Side-chain changes in a minibinder against a plant COX assembly protein

The target is a mitochondrial COX assembly protein from flowering plants (Mesangiospermae), possibly a single domain of it: MPEEKQPATTKCDRLQSALMDCHRRIGPGLAREAACRHLNRSLAECLVSVACPEEWEAVRSLCGSGGTGLKRSQCQEAQLSLSVCLSSHQHQLNNPNAE

The starting design is a 68-residue minibinder: NLEEEFEETMEMAKEMAEENGMEDELEEAVKEGMEAAKKQGGSSKSEILRSIIIHLSAFLLKIQLKNR

Here is the predicted structure of the unmutated complex.
């Protein structure tokens, strides 16, 4: 009852456990890829949304199917911003004493 | 530079995958990046590379989560 407000990181932990469980139930091969692929995608999206929430929202909004040349340009800029943000988190995690 | 960022991210992802026994998941991350670029209607080299970089970065976060 005191821990109601940890939905984002708890969600990613549950997805990680579900993915590991899926890999245990199904041996390597096409069946595993088909059965576990959606969990792999959901976990990746969860981690990205925790690390870079605004950039992820921009990608989701601007990079849907279809659209004008302007919207595709905005999608590419959003993807650049997301990749930059994720890269900085990777460097911080691998080098905890980041300046 | 996009190509330099891709090479750095891929090298890091390969090293972490080797250390953690997650080479299959690395291959899946690359495939997910290519599929996402196609789904968004982009097929240019820069769109594909950027999508793969994003998915490789997410893969590295998965390893960090596993290692806590």
């Amino acid at each position: 009852m005191p821990e109601e407000k940890q939905p984002a990181t708890t969600k990613c932990d549950r997805l990680q456990s579900a993915l590991m469980d899926c890999h245990r139930r199904i041996g390597p091969g096409l069946a595993r890829e088909a059965a576990c692929r959606h969990l792999n995608r959901s976990l990746a999206e969860c981690l990205v949304s925790v690390a870079c929430p605004e950039e992820w929202e921009a990608v989701r909004s601007l990079c849907g199917s279809g659209g004008t040349g302007l919207k595709r340009s905005q999608c590419q800029e959003a993807q650049l911003s997301l990749s930059v943000c994720l890269s900085s988190h990777q460097h911080q995690l691998n080098n905890p004493n980041a300046e | 530079n996009l190509e330099e960022e891709f090479e750095e991210t891929m090298e890091m992802a390969k090293e972490m995958a080797e250390e953690n026994g997650m080479e299959d998941e690395l291959e899946e991350a690359v495939k997910e990046g290519m599929e996402a670029a196609k789904k968004q209607g982009g097929s240019s080299k820069s769109e594909i590379l950027r999508s793969i970089i994003i998915h490789l970065s997410a893969f590295l976060l998965k390893i960090q989560l596993k290692n806590r």

The site is largely helical. The binder's third helix lies along the target from Arg72 to Asn94 and also reaches target Leu43, Ala44, Leu47 and Cys12, while its second helix meets charged target residues such as Arg41. Below, changed residues are always the binder's, and the residues they touch are the target's. All structures and binding outcomes here are computed, not measured.

1. What happens on changing Glu47 to Ala? Early in the third helix, Glu47 forms a salt bridge with Arg72 and hydrogen-bonds to Gln76. Result: predicted affinity decreases, and the start remains the running best. The mutant cannot be placed reliably on the target. Alanine may be too short and nonpolar for this polar patch.

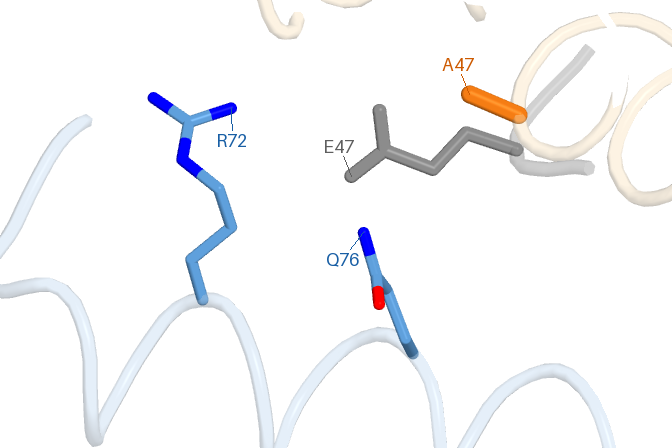
Glu47 to Ala, with the old side chain gray, the new one orange, and target Arg72 and Gln76 blue. These views use one predicted model apiece and draw its polar contacts as dashes; only those that persist from model to model count as bonds in the text.

2. How does Ser57 to Lys fare? Midway along that helix, Ser57 touches Leu86 and makes a backbone hydrogen bond with Gln90. Result: predicted affinity increases, and this becomes the running best. Lysine keeps those contacts, lies against Gln90 and hydrogen-bonds to Ser83 and Ser87, so its reach probably helps.

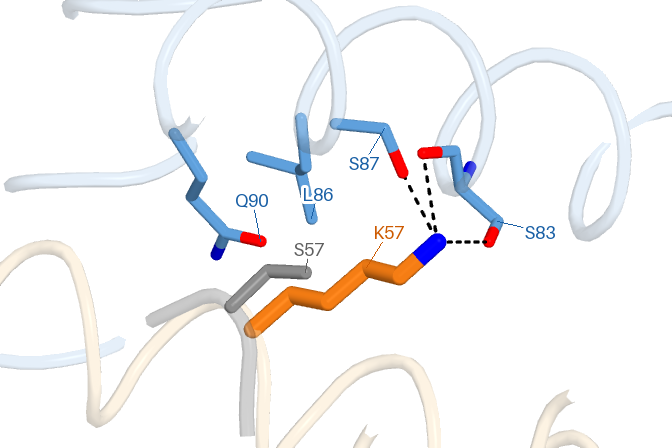
Ser57 to Lys beside target Ser83, Leu86, Ser87 and Gln90.

3. What about Ala58 to Ile? This neighboring alanine only grazes Ala44, Leu47 and Val48. Result: the change is predicted to be helpful and is carried forward. Isoleucine settles against Ala44, plausibly filling hydrophobic space that a methyl group leaves open.

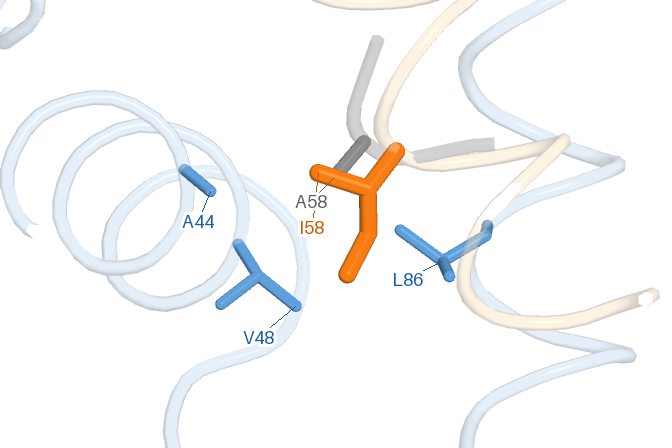
Ala58 to Ile near target Ala44, Val48 and Leu86.

4. What comes of combining Arg50 to Lys, Ile54 to Arg and Leu60 to Ala? Along the third helix, Arg50 touches Gln76 and Gln79, Ile54 touches Gln79 and Leu82, and Leu60 meets Gln90. Result: predicted affinity decreases sharply, and nothing is kept. No dependable bound structure emerges. A charge beside target Leu82 could be costly, but the three effects cannot be separated.

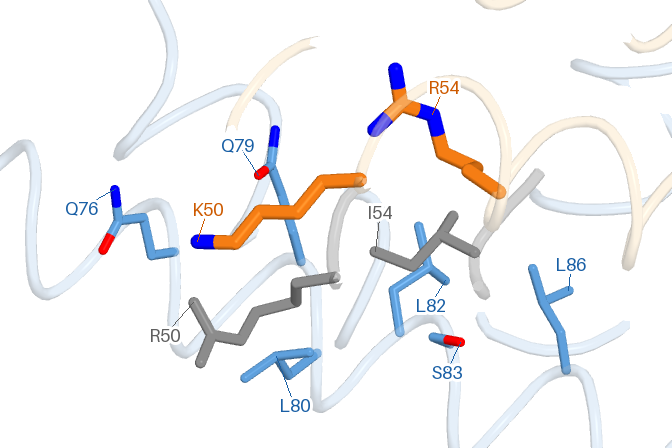
Ile54 to Arg and Arg50 to Lys near target Gln76, Gln79 and Leu82.

5. Does Lys57 to Thr matter? Lysine hydrogen-bonds to Ser83 and Ser87 and rests on Leu86 and Gln90. Result: the change is predicted to be harmless but no real gain, so lysine stays. Threonine retains only Leu86, while binder Arg50 gains a hydrogen bond to Ser83 that may compensate.

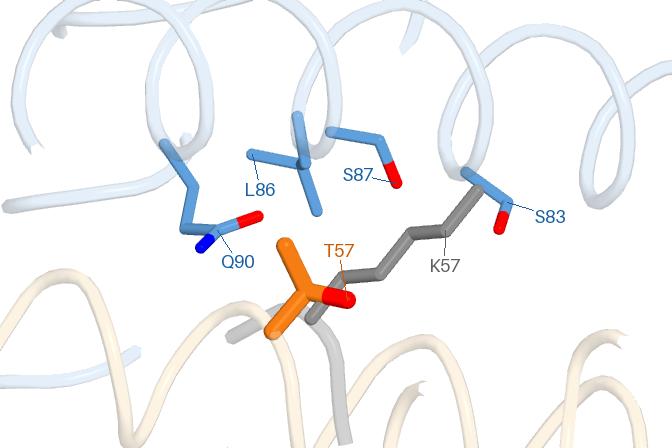
Lys57 to Thr beside target Ser83, Leu86, Ser87 and Gln90.

6. How do Gly42 to Gln, Glu47 to Gln and Lys57 to His do together? Loop residue Gly42 brushes Arg72, Glu47 pairs with that arginine, and Lys57 bonds to Ser83 and Ser87. Result: the trio is predicted to improve binding and becomes the running best. Gln42 hydrogen-bonds to Gln79, Gln47 rests on Gln76, and His57 lies against Leu86, Ser87 and Gln90. Binder Arg50 and Ile54 both pick up Ser83. The fit may be closer overall, though this mutant alone cannot divide the credit.

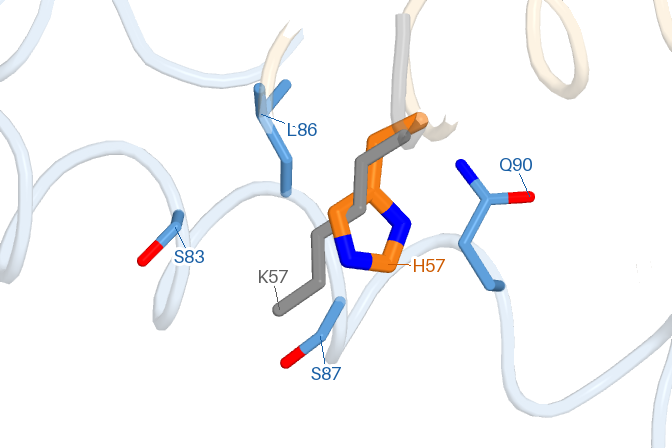
Lys57 to His beside target Ser83, Leu86, Ser87 and Gln90.

7. What follows from Gln42 to Ser, His57 to Ser and Lys62 to Tyr? Gln42 bonds to Gln79, and His57 covers Leu86, Ser87 and Gln90. Lys62 crosses Leu43, Ala44 and Leu47 and hydrogen-bonds to Asn40. Result: the set is predicted to be very harmful and is dropped. Ser42 has no lasting contact, Ser57 covers less surface, and Tyr62 reaches Gln16 but loses Asn40 and Ala44. Any of these losses could contribute.

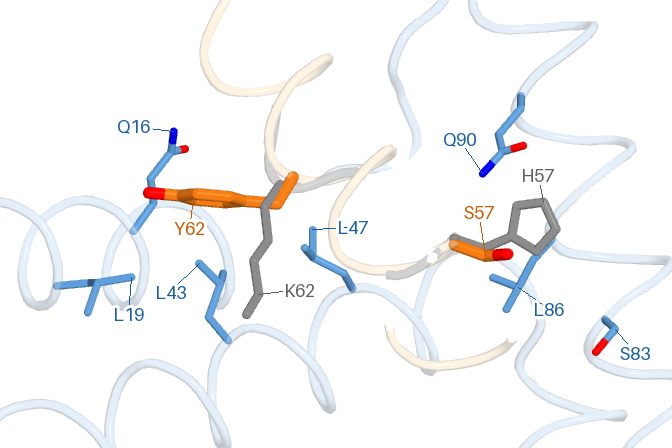
Lys62 to Tyr and His57 to Ser with target Gln16, Leu43, Leu47 and Leu86.

8. And Gln47 to Leu, His57 to Asp and Leu60 to Met? Gln47 touches Gln76, His57 spans Leu86, Ser87 and Gln90, and Leu60 meets Gln90 and Leu93. Result: predicted affinity decreases greatly, leaving the running best unchanged. The binder's placement is uncertain, so contacts offer no explanation. A short, charged aspartate near target Leu86 is one suspect.

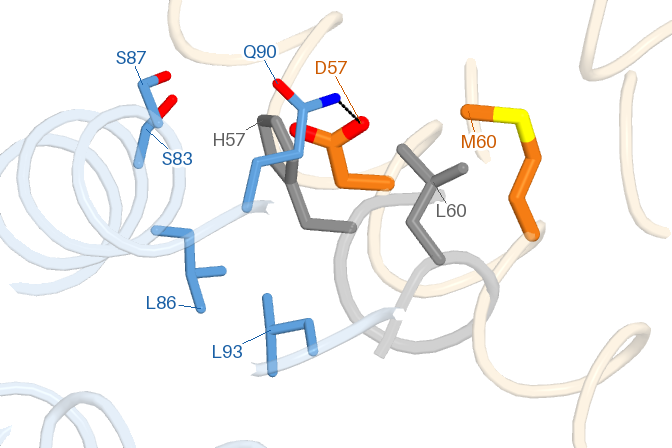
His57 to Asp and Leu60 to Met near target Leu86, Gln90 and Leu93.

9. What does His57 to Lys do alone? Histidine sits against Leu86, Ser87 and Gln90. Result: the reversal is predicted to impair binding, so histidine stays. Lysine recovers its hydrogen bonds to Ser83 and Ser87, but binder Arg50 loses Leu80 and Ser83. Histidine may therefore help partly by leaving that serine available to the arginine.

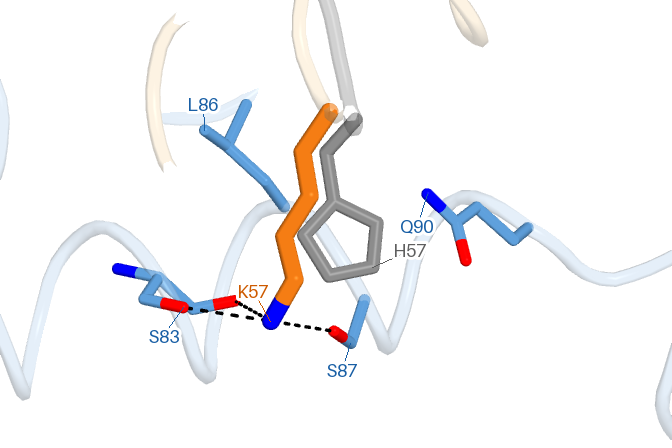
His57 to Lys beside target Ser83, Leu86, Ser87 and Gln90.

10. What is the effect of Glu32 to Gln, His57 to Phe and Arg68 to Gln? Second-helix Glu32 forms a salt bridge with Arg41, terminal Arg68 forms one with Asp13, and His57 covers the Leu86 patch. Result: a large decrease in predicted affinity rules the set out. There is no trustworthy complex to inspect. Neutral glutamines cannot form salt bridges, and phenylalanine lacks histidine's polar nitrogens, so either loss might matter.

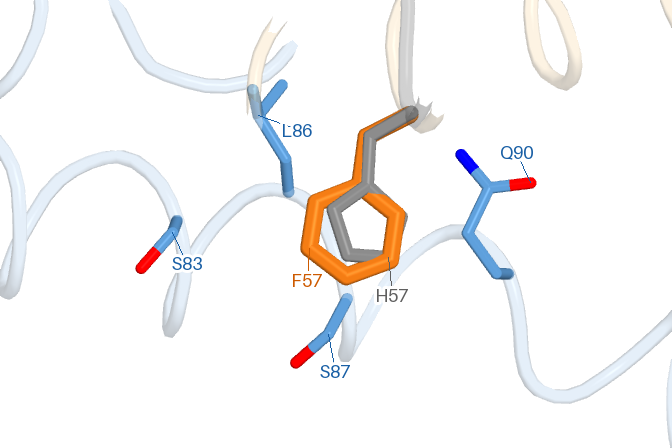
His57 to Phe, overlaid on the earlier design's pose, with target Ser83, Leu86, Ser87 and Gln90.

11. How does Leu65 to Ser turn out? Late in the third helix, Leu65 nestles against Cys12 and Gln16. Result: this single change is predicted to impair binding severely, and leucine stays. Serine hydrogen-bonds to Gln16 but loses Cys12, suggesting that a polar bond cannot replace nonpolar bulk here.

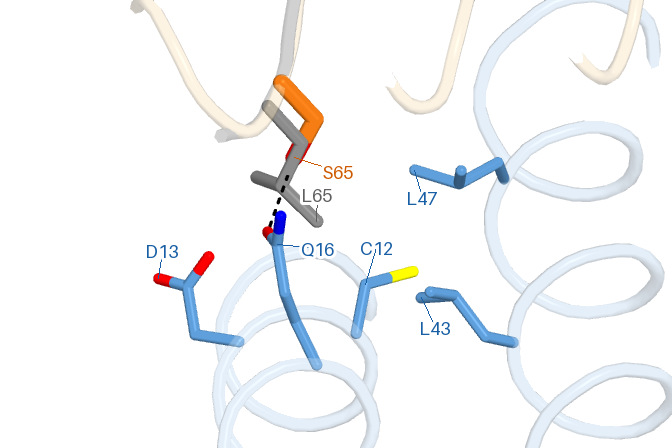
Leu65 to Ser near target Cys12, Asp13 and Gln16.

12. What about Lys66 to Met next door? The lysine only skims Gln16. Result: predicted affinity is essentially unchanged, and the running best stands. Methionine is just as marginal a contact, which probably explains why the swap matters so little.

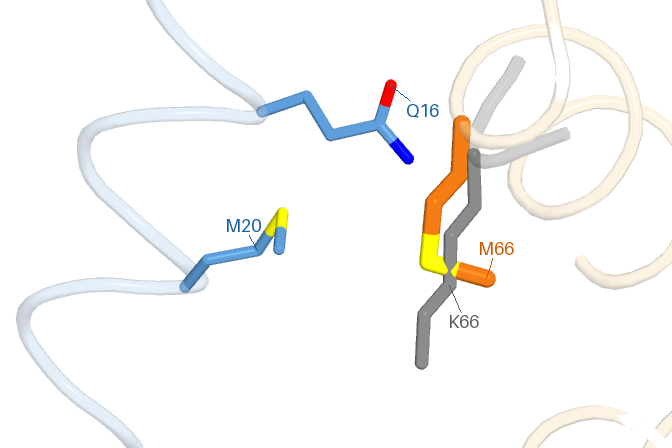
Lys66 to Met near target Gln16 and Met20.

13. Where does Gln47 to Trp lead? The glutamine leans on Gln76. Result: the change is predicted to be harmful and is not kept. Tryptophan touches Arg72, Gln76 and Gln79, but binder Gln42 loses its hydrogen bond to Gln79. The large ring may crowd out that polar interaction.

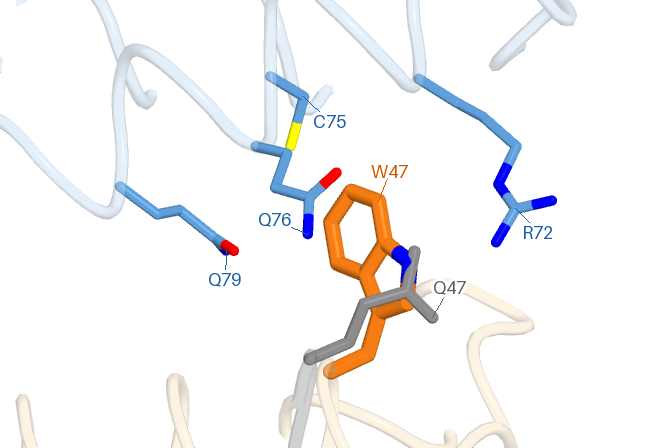
Gln47 to Trp with target Arg72, Cys75, Gln76 and Gln79.

14. How do Glu35 to Phe, Arg50 to Lys and Arg68 to Ile combine? Second-helix Glu35 pairs with Arg41, and Arg68 with Asp13. Arg50 lies along Gln79 and Leu80 and bonds to Ser83. Result: predicted affinity decreases steeply, and all three are discarded. The bound arrangement is unresolved. Removing salt bridges or shortening the reach of position 50 could each be responsible.

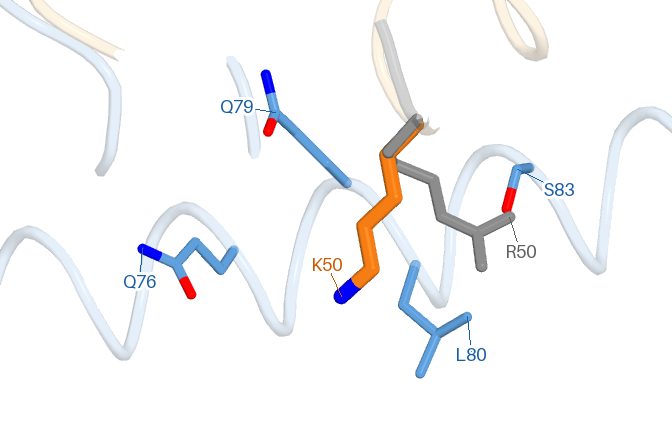
Arg50 to Lys, overlaid on the earlier design's pose, with target Gln76, Gln79, Leu80 and Ser83.

15. What happens with His57 to Met? The ring contacts Leu86, Ser87 and Gln90. Result: methionine is predicted to impair binding, so histidine remains. The new side chain touches Ser83, Leu86 and Ser87, but only the backbone bond with Gln90 survives. A compact polar ring may suit this partly polar surface better than a flexible, greasy chain.

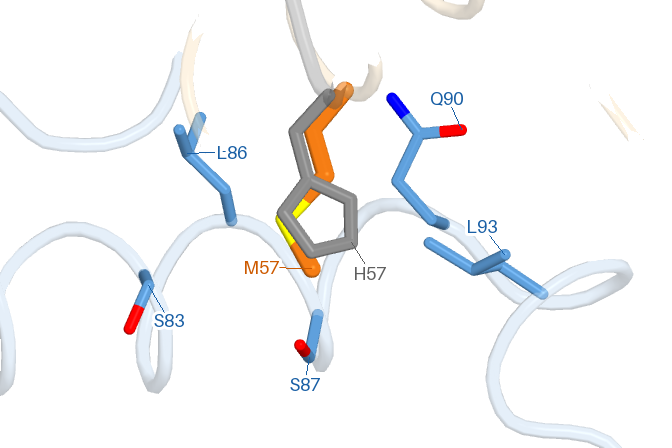
His57 to Met beside target Ser83, Leu86, Ser87 and Gln90.

16. How does Lys62 to Ile compare? Lysine stretches across Leu43, Ala44 and Leu47 and bonds to Asn40. Result: predicted affinity decreases, and lysine is retained. Isoleucine holds Leu43 and Ala44 but misses Asn40 and Leu47, and binder Leu61 and Leu65 also lose packing. The position appears to favor a long, flexible stem with a polar tip.

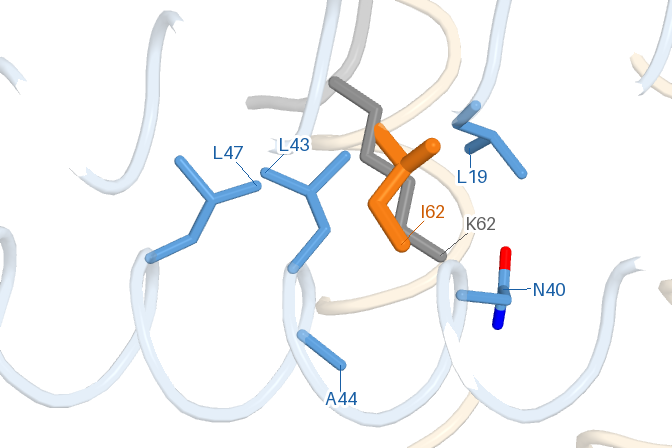
Lys62 to Ile near target Asn40, Leu43, Ala44 and Leu47.

17. What does Ile54 to Phe do? Isoleucine sits among Gln79, Leu82 and Ser83. Result: the change is predicted to be strongly harmful and is rejected. Phenylalanine touches Leu82 and Leu86, while binder Glu32 and Glu35 lose their salt bridges to Arg41. The larger ring may shift the whole binder.

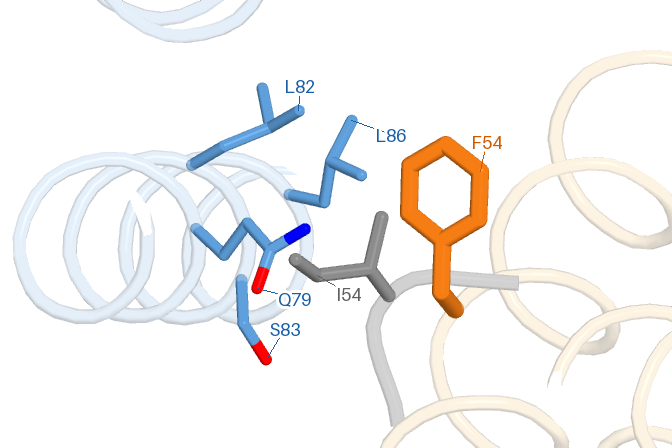
Ile54 to Phe with target Gln79, Leu82, Ser83 and Leu86.

The overall best is mutant 6, which differs from the start by Gln42, Gln47, His57 and Ile58. Its interface is modelled with confidence, and its predicted binding is far better than the start's.

Its sequence is: NLEEEFEETMEMAKEMAEENGMEDELEEAVKEGMEAAKKQGQSSKSQILRSIIIHLHIFLLKIQLKNR

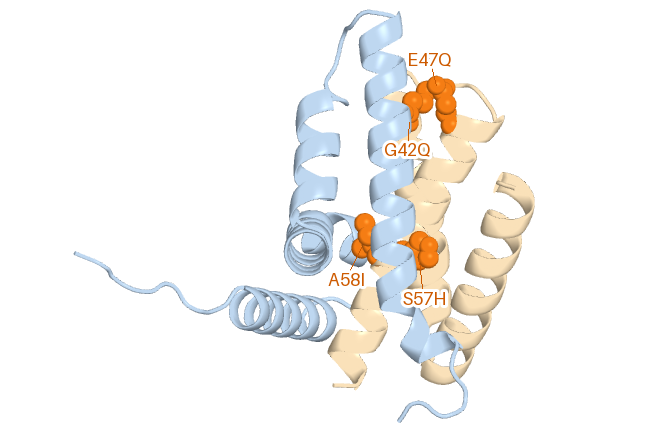
The final complex, with the target pale blue, the binder pale orange, and side chains that differ from the start as orange spheres.

For this target, the predictions favor an interface carried by the binder's third helix. Its nonpolar contacts call for aliphatic side chains: Ile54 against target Leu82, Ile58 against Ala44 and Val48, and Leu65 against Cys12. Binder Leu60 and Leu61 extend that face, though neither is tested alone. Histidine is preferred at 57, and lysine at 62, where it spans a hydrophobic patch and reaches target Asn40.

Around this core, the favored design is polar. Binder Gln42, Gln47 and Arg50 meet the target stretch from Gln76 to Ser83, Glu32 and Glu35 pair with target Arg41, and Arg68 pairs with target Asp13. Support for most of these comes from combined changes and is less certain. The predictions argue against phenylalanine at 54, alanine or tryptophan at 47, methionine at 57, isoleucine at 62, and small side chains at 58 or 65.